Engineer: What surface does the binder cover on this CheX-like chemotaxis phosphatase domain protein from Thermodesulfobacteriota?

The target is MSTVLEALVSSVNEVIKTYTGLEPKPGKAFVRTEPTALGDVSAVNGLAGSGFTGMLTVTFSQECLFKILAVLFGNEPESLNDEVCDAAGELANQICGAFRRRFEEQGISLQAAVPVIVTGKGHSITPLCASQRMAVPFEIDGTKLVVELCLDKKNKT

The starting antibody Fv is VH: QVQLVQSGAEVKKPGASVKVSCKASGYTFDEYAIHWVRQAPGQGLEWMGRIIIFFNLTKYAPRLQDRVTMTRDTSTSTVYMELSSLRSEDTAVYYCARNRFPIPELDYWGQGTTVTVSS VL: DVVMTQSPLSLPVTLGQPASISCKSSQSLLGTNGKQYLNWFQQRPGQSPRRLIYEASKRASGVPDRFSGSGSGTDFTLKISRVEAEDVGVYYCMQNRKLPNTFGQGTRLEIK

Co-folded model of the target and the binder:
């Protein structure tokens, strides 16, 4: 349990710190009960393998995504255009990859689908997971992103 | 210890293409972007574009985007810039430069590659 | 495109005297994050450009403290408190607030 949340936090920190030098500050994990996303752009990675299926979602506020991408691009984005959305997907893909590597170290192999990008104020994501959807908020310079995970274990308890 | 080493000078005819390489060493290649900047003889600096190595994402100056392609080979820590349909106006020294945030932008530059386009 | 205008274009200076170079942008370079997206580069004769200043006023590592940058919005200045022989070259400002990144025309600093 704490190892799953620790892996999630470590994966976000690894990707954001390594590629931007920014220091995401994790908040207290909580259970999501509503489908409405806690941000403006969501990148969704489906997960499967080793008796698990699930979904890892990274949701950025526009302000947070723009701060991250201003560092990576060397200039400030002006809108949620295709390049910005592609970069959000790649950030999420790398976070997902870092998370999967930590599971691999525990002998659990997970495969990930290419991320799907969802935008729009008030957009909703309803996972087809039976398990509780855990969320960890992060703060970067007063702006927010949220990473959400659900994992269902197949064939057992 | 950081080095960006570019390929040697090239002489090309109008209409040909040129591919300039920029080999990086002394740092973690994937954590940085590479920008390309050129300088025509006696002229100032012109930004051509950049590739974000981690994302394999390119952005080109609008004046050049139909003729320029930037690629990378992570196994050799090398970035390539290819400029097609060459014109005499493309005669310049071509530089690659490294960019990492939040640390200084374009902090290390290659030695430059002279490309001469003449009949 | 954001137009960057430097003045003067030619700057003869006596050794040991101060030098000042102006750079003006056609649009504000202030980001919503509070950063000034303005950089200064030095190109000595026959060499690649070298970064001096980033974020308008921050000196890059290894740059002597006689170099300083100031300004905000659309008006920026590079100052050299005491010019040395090794400072000969062309100085460029560059904005990275909006793509494409653009440079000023350059200021040629020469010793009288």
């Amino acid at each position: 349990m704490s190892t799953v949340l620790e892996a999630l936090v470590s994966s976000v920190n690894e990707v954001i710190k390594t590629y931007t030098g920014l220091e995401p500050k994790p908040g207290k994990a909580f259970v999501r009960t509503e489908p409405t996303a806690l941000g403006d752009v969501s990148a969704v990675n489906g997960l499967a393998g080793s008796g698990f299926t699930g979904m890892l979602t990274v949701t950025f506020s526009q302000e947070c995504l723009f701060k991250i991408l201003a560092v990576l691009f060397g200039n400030e984005p002006e809108s949620l255009n295709d390049e910005v959305c592609d970069a959000a997907g790649e950030l999420a893909n790398q976070i997902c990859g870092a998370f999967r590597r930590r599971f691999e170290e525990q002998g659990i192999s997970l495969q990930a689908a290419v991320p799907v990008i969802v935008t729009g104020k008030g957009h909703s994501i309803t996972p087809l997971c039976a398990s509780q959807r855990m969320a960890v908020p992060f703060e970067i310079d007063g702006t927010k992103l949220v990473v959400e995970l659900c994992l269902d274990k197949k064939n057992k308890t | 210890q950081v080095q960006l080493v570019q390929s040697g000078a090239e002489v090309k005819k109008p209409g040909a293409s040129v591919k300039v390489s920029c080999k990086a060493s002394g740092y973690t290649f994937d954590e940085y972007a590479i920008h390309w900047v050129r300088q025509a003889p006696g002229q100032g600096l012109e930004w051509m574009g950049r590739i974000i190595i981690f994302f394999n994402l390119t952005k080109y100056a609008p004046r050049l985007q139909d003729r320029v392609t930037m690629t990378r080979d992570t196994s050799t820590s090398t970035v390539y810039m290819e400029l097609s349909s060459l014109r005499s106006e493309d005669t310049a020294v071509y530089y690659c430069a490294r960019n990492r945030f939040p640390i200084p932008e374009l902090d290390y530059w290659g030695q430059g590659t002279t490309v001469t386009v003449s009949s | 495109d954001v137009v960057m205008t430097q003045s003067p274009l030619s700057l003869p200076v006596t050794l040991g005297q101060p030098a000042s170079i102006s750079c003006k942008s056609s649009q504000s370079l202030l980001g919503t994050n509070g950063k000034q997206y303005l950089n200064w580069f030095q190109q000595r004769p026959g060499q690649s450009p070298r970064r001096l200043i980033y974020e308008a006023s921050k000196r890059a590592s290894g740059v002597p403290d006689r170099f300083s940058g100031s300004g905000s919005g659309t008006d920026f200045t590079l100052k050299i408190s005491r010019v040395e022989a090794e400072d000969v070259g062309v100085y460029y400002c560059m904005q990275n607030r909006k793509l494409p990144n653009t440079f000023g025309q350059g200021t040629r600093l020469e010793i009288k």

Analyst: A mostly helical patch with adjoining loops, mixing hydrophobic and acidic side chains. Structures and binding effects here, however plausible, are computed rather than measured. H: and L: mark the antibody's heavy and light chains, each numbered sequentially; unprefixed residues are the target's. The baseline is the best design so far.

Engineer: The first trial is H:E105V + L:Y37N, in CDR-H3 and CDR-L1. The start has no reliable pose, so the old contacts are unknown. Is this a stronger or weaker predicted binder?

Analyst: A weaker one. Its placement is also uncertain, leaving no contacts to explain why.

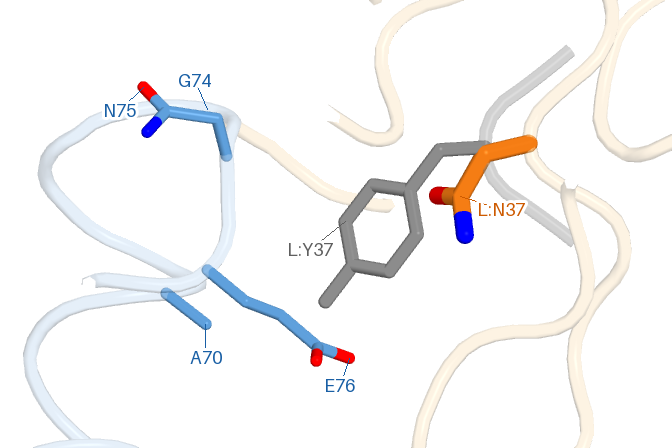
L:Y37N, old side chain gray and new orange, with target Gly74, Asn75 and Glu76 in blue. Dashes in these pictures mark polar contacts in a single prediction; the description keeps to bonds found in a majority of the models.

Engineer: H:E31F + H:F54W adds aromatic bulk to CDR-H1 and CDR-H2. Is it expected to bind worse?

Analyst: Yes, worse. The pose stays unresolved, and neither replacement can be blamed alone.

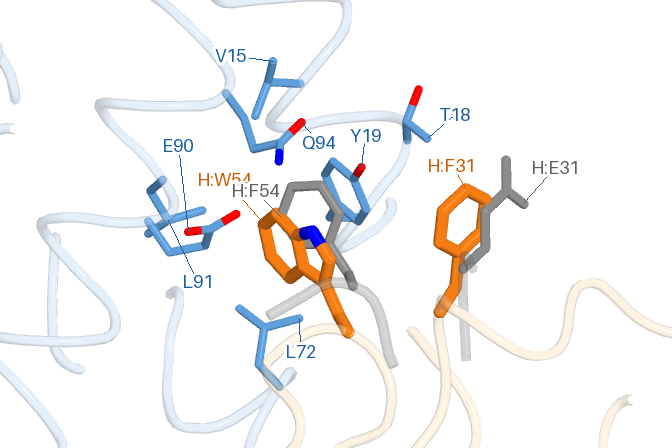
H:E31F + H:F54W with target Tyr19, Leu72 and Leu91.

Engineer: Does H:F101G, in CDR-H3, improve predicted binding?

Analyst: No, it worsens it. Glycine may cost hydrophobic surface or loosen the loop, though no dependable pose supports either explanation.

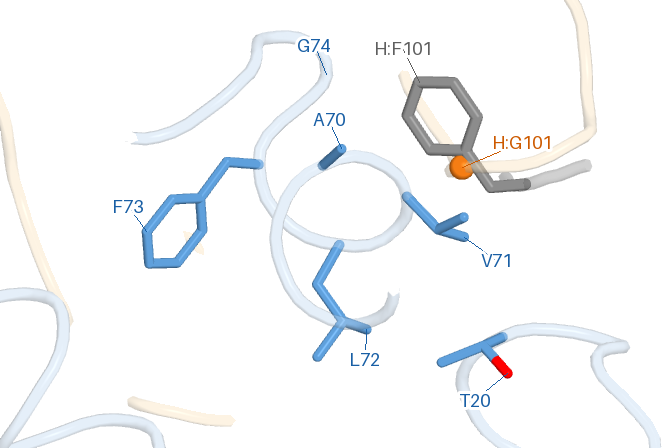
H:F101G with target Thr20, Val71 and Leu72.

Engineer: True or false: H:L57Y, in CDR-H2, changes predicted binding very little.

Analyst: False; it deteriorates. With the binder's position still unsettled, the cause is unclear.

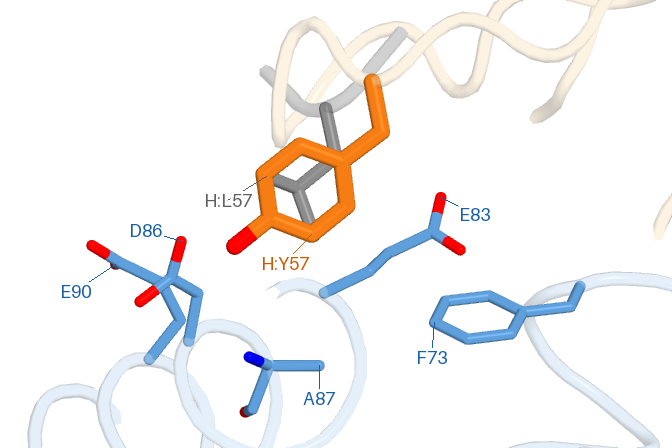
H:L57Y with target Phe73, Glu83 and Ala87.

Engineer: Is predicted binding gained or reduced with L:T32S + L:N101Y, in CDR-L1 and CDR-L3?

Analyst: Reduced, again without interpretable contacts. The start remains the baseline.

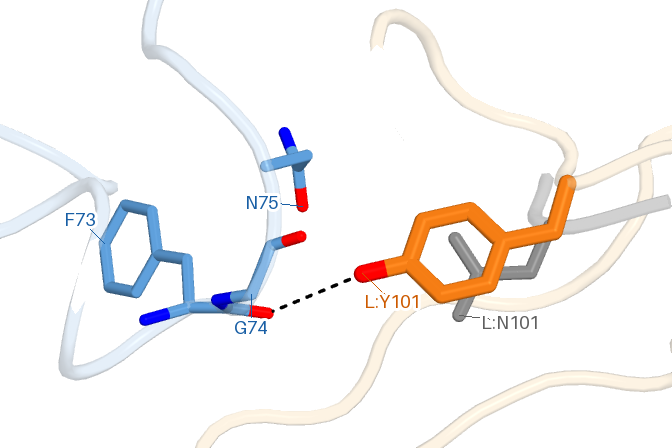
L:N101Y with target Phe73, Gly74 and Asn75.

Engineer: Which better describes L:L99T, in CDR-L3: a stronger predicted binder or a weaker one?

Analyst: A far stronger one, and the new baseline. A defined pose appears, with L:Thr99 hydrogen-bonding to Asn75. A small polar side chain probably suits this loop better than leucine.

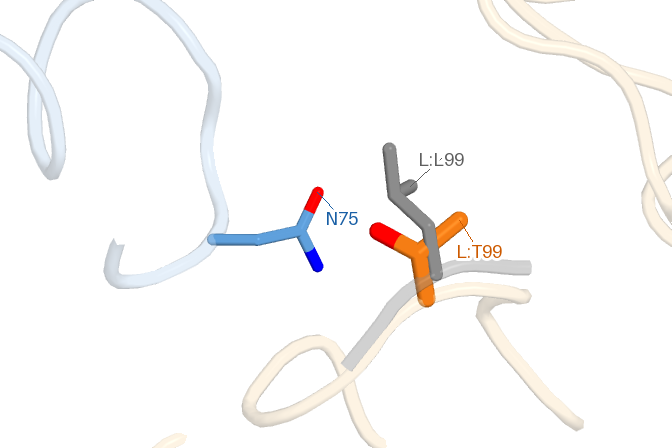
L:L99T with target Asn75.

Engineer: Next is H:F55L + H:P102Q. In CDR-H2, H:Phe55 rests against Leu72, Ala87, Glu90 and Leu91; in CDR-H3, H:Pro102 has no persistent contact. Is the variant expected to bind worse?

Analyst: No, much better, so both carry forward. H:Leu55 retains Glu90 and Leu91, while H:Gln102 meets Thr20 and Gly21. H:Asp30 gains packing and a hydrogen bond with Tyr19, and H:Phe54 reaches Leu72, though H:Phe101 leaves Thr20. Leucine may make room for its neighbour while glutamine extends the interface, but their contributions cannot be separated.

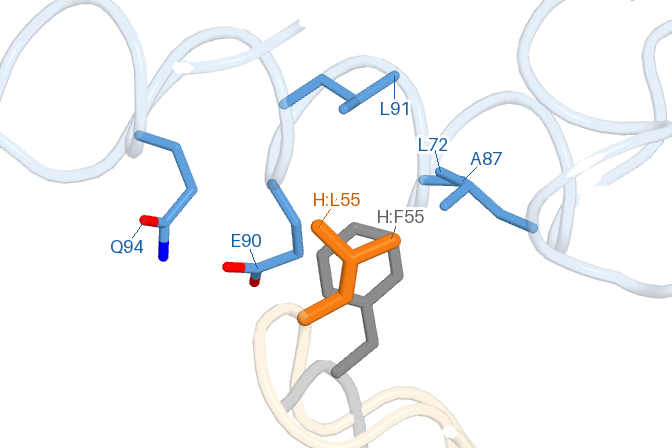
H:F55L with target Leu72, Glu90 and Leu91.

Engineer: L:Gly31, in CDR-L1, grazes Glu76, and L:Arg97, in CDR-L3, forms a salt bridge with it. Does L:G31D + L:R97E improve predicted binding?

Analyst: No, it makes it far worse. L:Asp31 holds no contact and L:Glu97 only brushes Asn75. Glu76 loses the salt bridge and its hydrogen bonds from L:Asn33 and L:Tyr37. This acidic loop probably repels the added carboxylates.

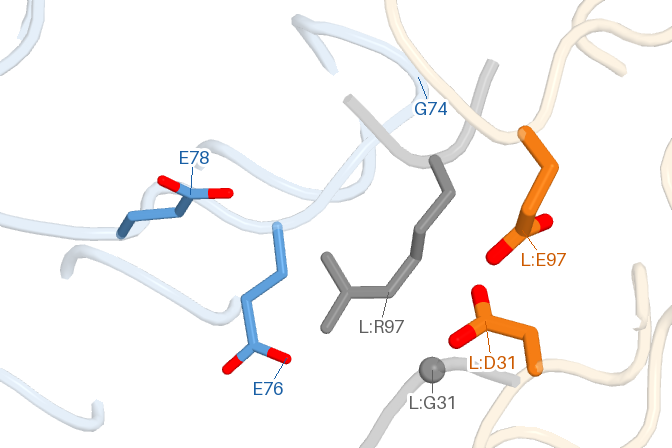
L:G31D + L:R97E with target Glu76 and Glu78.

Engineer: H:Glu105 has no lasting target contact, and L:Asn101 just reaches Asn75. True or false: H:E105M + L:N101W changes predicted binding very little.

Analyst: False; it improves, and both join the baseline. L:Trp101 lies against Gly74 and hydrogen-bonds to Asn75, which loses its bond to L:Thr99. H:Met105 stays out of steady contact. Tryptophan's fit may help, as may removing a negative charge near an acidic target.

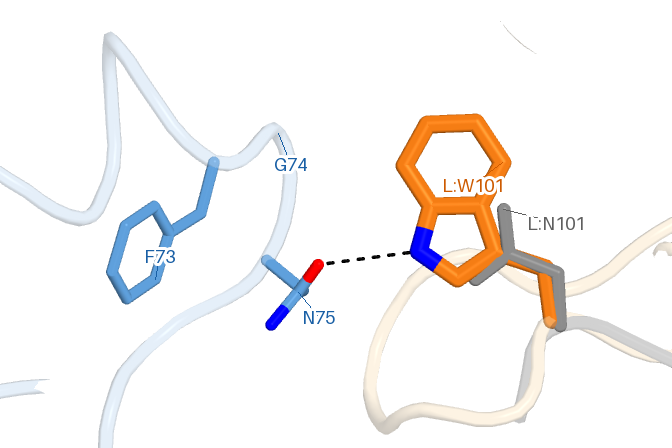
L:N101W with target Phe73, Gly74 and Asn75.

Engineer: H:Leu57 sits against Phe73 and Ala87. Is predicted binding gained or reduced with H:L57F?

Analyst: Neither; it is essentially unchanged, so leucine stays. The ring additionally reaches Glu83 and Asp86, and H:Arg50 meets Phe73, but H:Phe54 loses Leu91. These shifts may cancel.

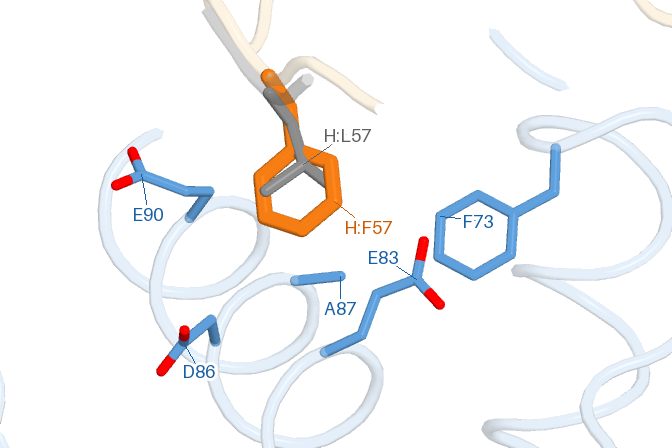
H:L57F with target Phe73, Glu83, Asp86 and Ala87.

Engineer: H:Phe54 nestles among Tyr19, Leu72, Leu91 and Gln94, while H:Gln102 covers Thr20 and Gly21. Is H:F54A + H:Q102V a stronger or weaker predicted binder?

Analyst: A weaker one. H:Ala54 keeps only Tyr19 and a backbone hydrogen bond with Gln94; H:Val102 skims Thr20 and Val71. H:Phe101 shifts from Leu72 to Thr20 and Gly21, and Tyr19 loses the H:Asp30 hydrogen bond and H:Glu31 packing. Lost hydrophobic filling is a plausible cause, though either replacement could contribute.

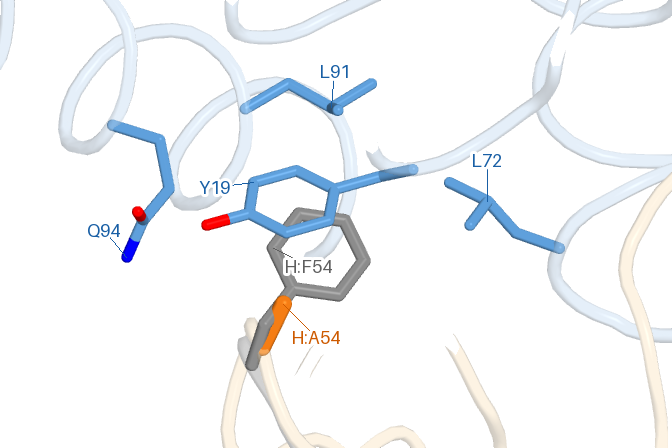
H:F54A with target Tyr19, Leu72, Leu91 and Gln94.

Engineer: H:Arg50, in CDR-H2, forms a salt bridge with Glu83, and L:Gly31 lightly touches Glu76. Is H:R50W + L:G31R expected to bind worse?

Analyst: Yes, worse. H:Trp50 trades that bridge for contact with Phe73. L:Arg31 bridges to Glu76 and Glu78, but Glu76 loses its L:Thr32 hydrogen bonds and L:Arg97 packing. The new interactions apparently fail to repay those lost.

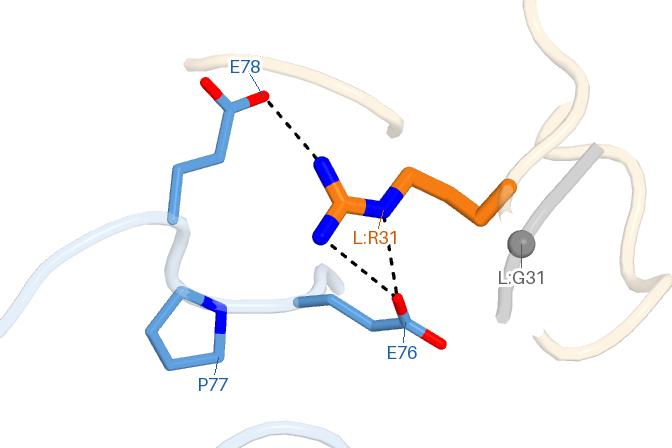
L:G31R with target Glu76, Pro77 and Glu78.

Engineer: L:Thr32 has backbone and side-chain hydrogen bonds with Glu76. Does L:T32S alone improve predicted binding?

Analyst: No, it is roughly neutral, and threonine stays. Serine preserves the bonding, though L:Arg97 loses its packing against Glu76. The hydroxyl seems to matter more than the methyl.

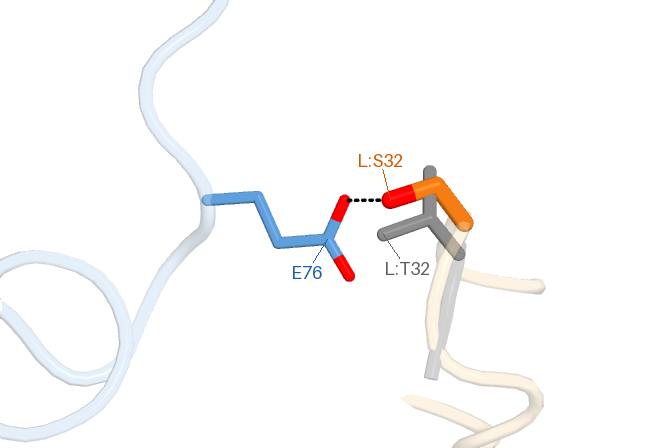
L:T32S with target Glu76.

Engineer: H:Lys59, in CDR-H2, lies against Glu83 in a salt bridge. True or false: H:K59R changes predicted binding very little.

Analyst: True. Arginine makes the same contacts, suggesting either positive side chain serves. The baseline keeps lysine.

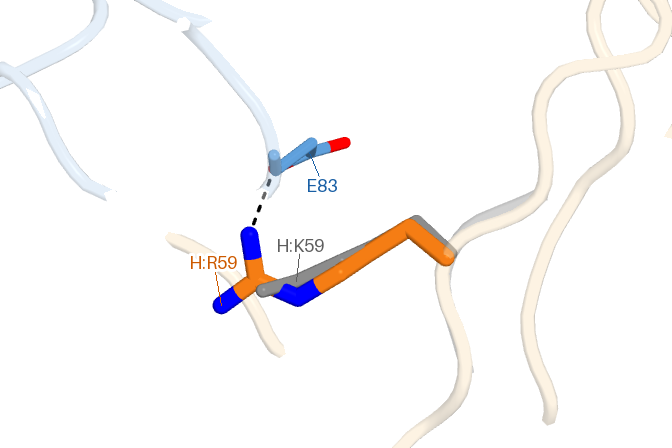
H:K59R with target Glu83.

Engineer: H:Ile52, in CDR-H2, presses on Leu72 and Phe73, while L:Gly31 grazes Glu76. Is predicted binding gained or reduced with H:I52Y + L:G31Y?

Analyst: Greatly reduced. H:Tyr52 keeps those partners and L:Tyr31 leans on Glu76. H:Arg50 gains Phe73, but H:Phe54 and H:Leu55 lose Leu91, and H:Phe101 exchanges Leu72 for Thr20. Added bulk at either position may unseat the hydrophobic cluster.

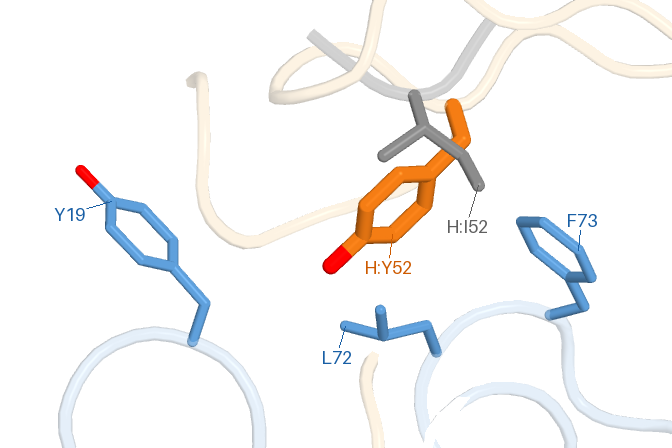
H:I52Y with target Tyr19, Leu72 and Phe73.

Engineer: H:Asp30, in CDR-H1, hydrogen-bonds to Tyr19, and H:Pro104, in CDR-H3, brushes Gly74. Is H:D30T + H:P104M a stronger or weaker predicted binder?

Analyst: Neither; it is about equivalent, so the baseline stands. H:Thr30 scarcely reaches Tyr19, and H:Met104 has no stable contact. H:Phe101 moves from Leu72 to Thr20 and Val71, and H:Gln102 loses Thr20. A new hydrogen bond from H:Arg100 to the Thr18 backbone may help offset the losses.

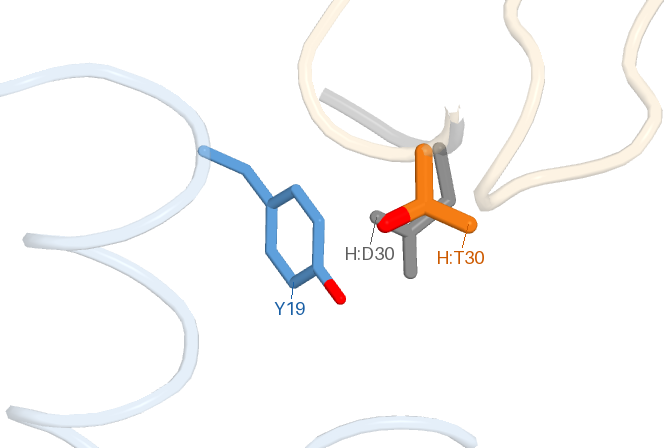
H:D30T with target Tyr19.

Engineer: Which design ranks best overall?

Analyst: The one carrying H:F55L + H:P102Q + H:E105M + L:L99T + L:N101W, with a confidently modelled interface and far stronger predicted binding than the start.

Its sequence is VH: QVQLVQSGAEVKKPGASVKVSCKASGYTFDEYAIHWVRQAPGQGLEWMGRIIIFLNLTKYAPRLQDRVTMTRDTSTSTVYMELSSLRSEDTAVYYCARNRFQIPMLDYWGQGTTVTVSS VL: DVVMTQSPLSLPVTLGQPASISCKSSQSLLGTNGKQYLNWFQQRPGQSPRRLIYEASKRASGVPDRFSGSGSGTDFTLKISRVEAEDVGVYYCMQNRKTPWTFGQGTRLEIK

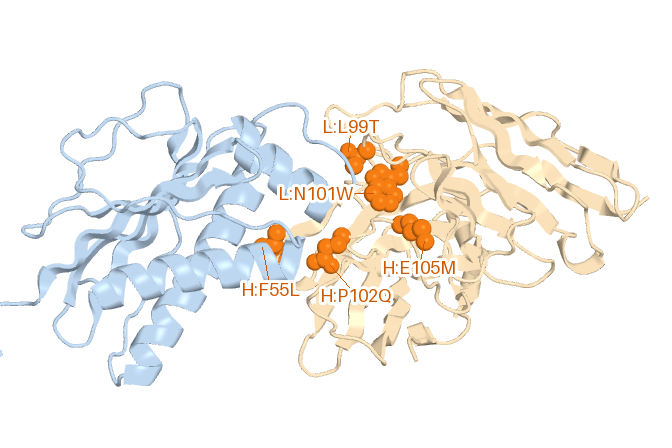
The final complex, target pale blue and binder pale orange, with side chains differing from the start as orange spheres.

Engineer: What does this target want from a binder?

Analyst: The predictions favor a hydrophobic centre with polar edges. H:Ile52, H:Phe54, H:Leu55, H:Leu57 and H:Phe101 together cover Leu72, Phe73 and Leu91, while H:Asp30 and H:Gln102 engage Tyr19 through Gly21. Positive side chains meet the acids: H:Arg50 and H:Lys59 at Glu83, L:Arg97 at Glu76, and L:Lys98 at Glu78. Glu76 also takes hydrogen bonds from L:Thr32, L:Asn33 and L:Tyr37. Near Gly74 and Asn75, the favored design has L:Trp101 and small, polar L:Thr99, the only replacement to give a predicted gain alone.

They argue against acids facing Glu76, stripping the central aromatic rings, and enlarging H:Ile52 or L:Gly31, although most of that evidence comes from paired replacements. Extra contacts offer little predicted benefit when they come at the expense of the hydrophobic centre or the network around Glu76.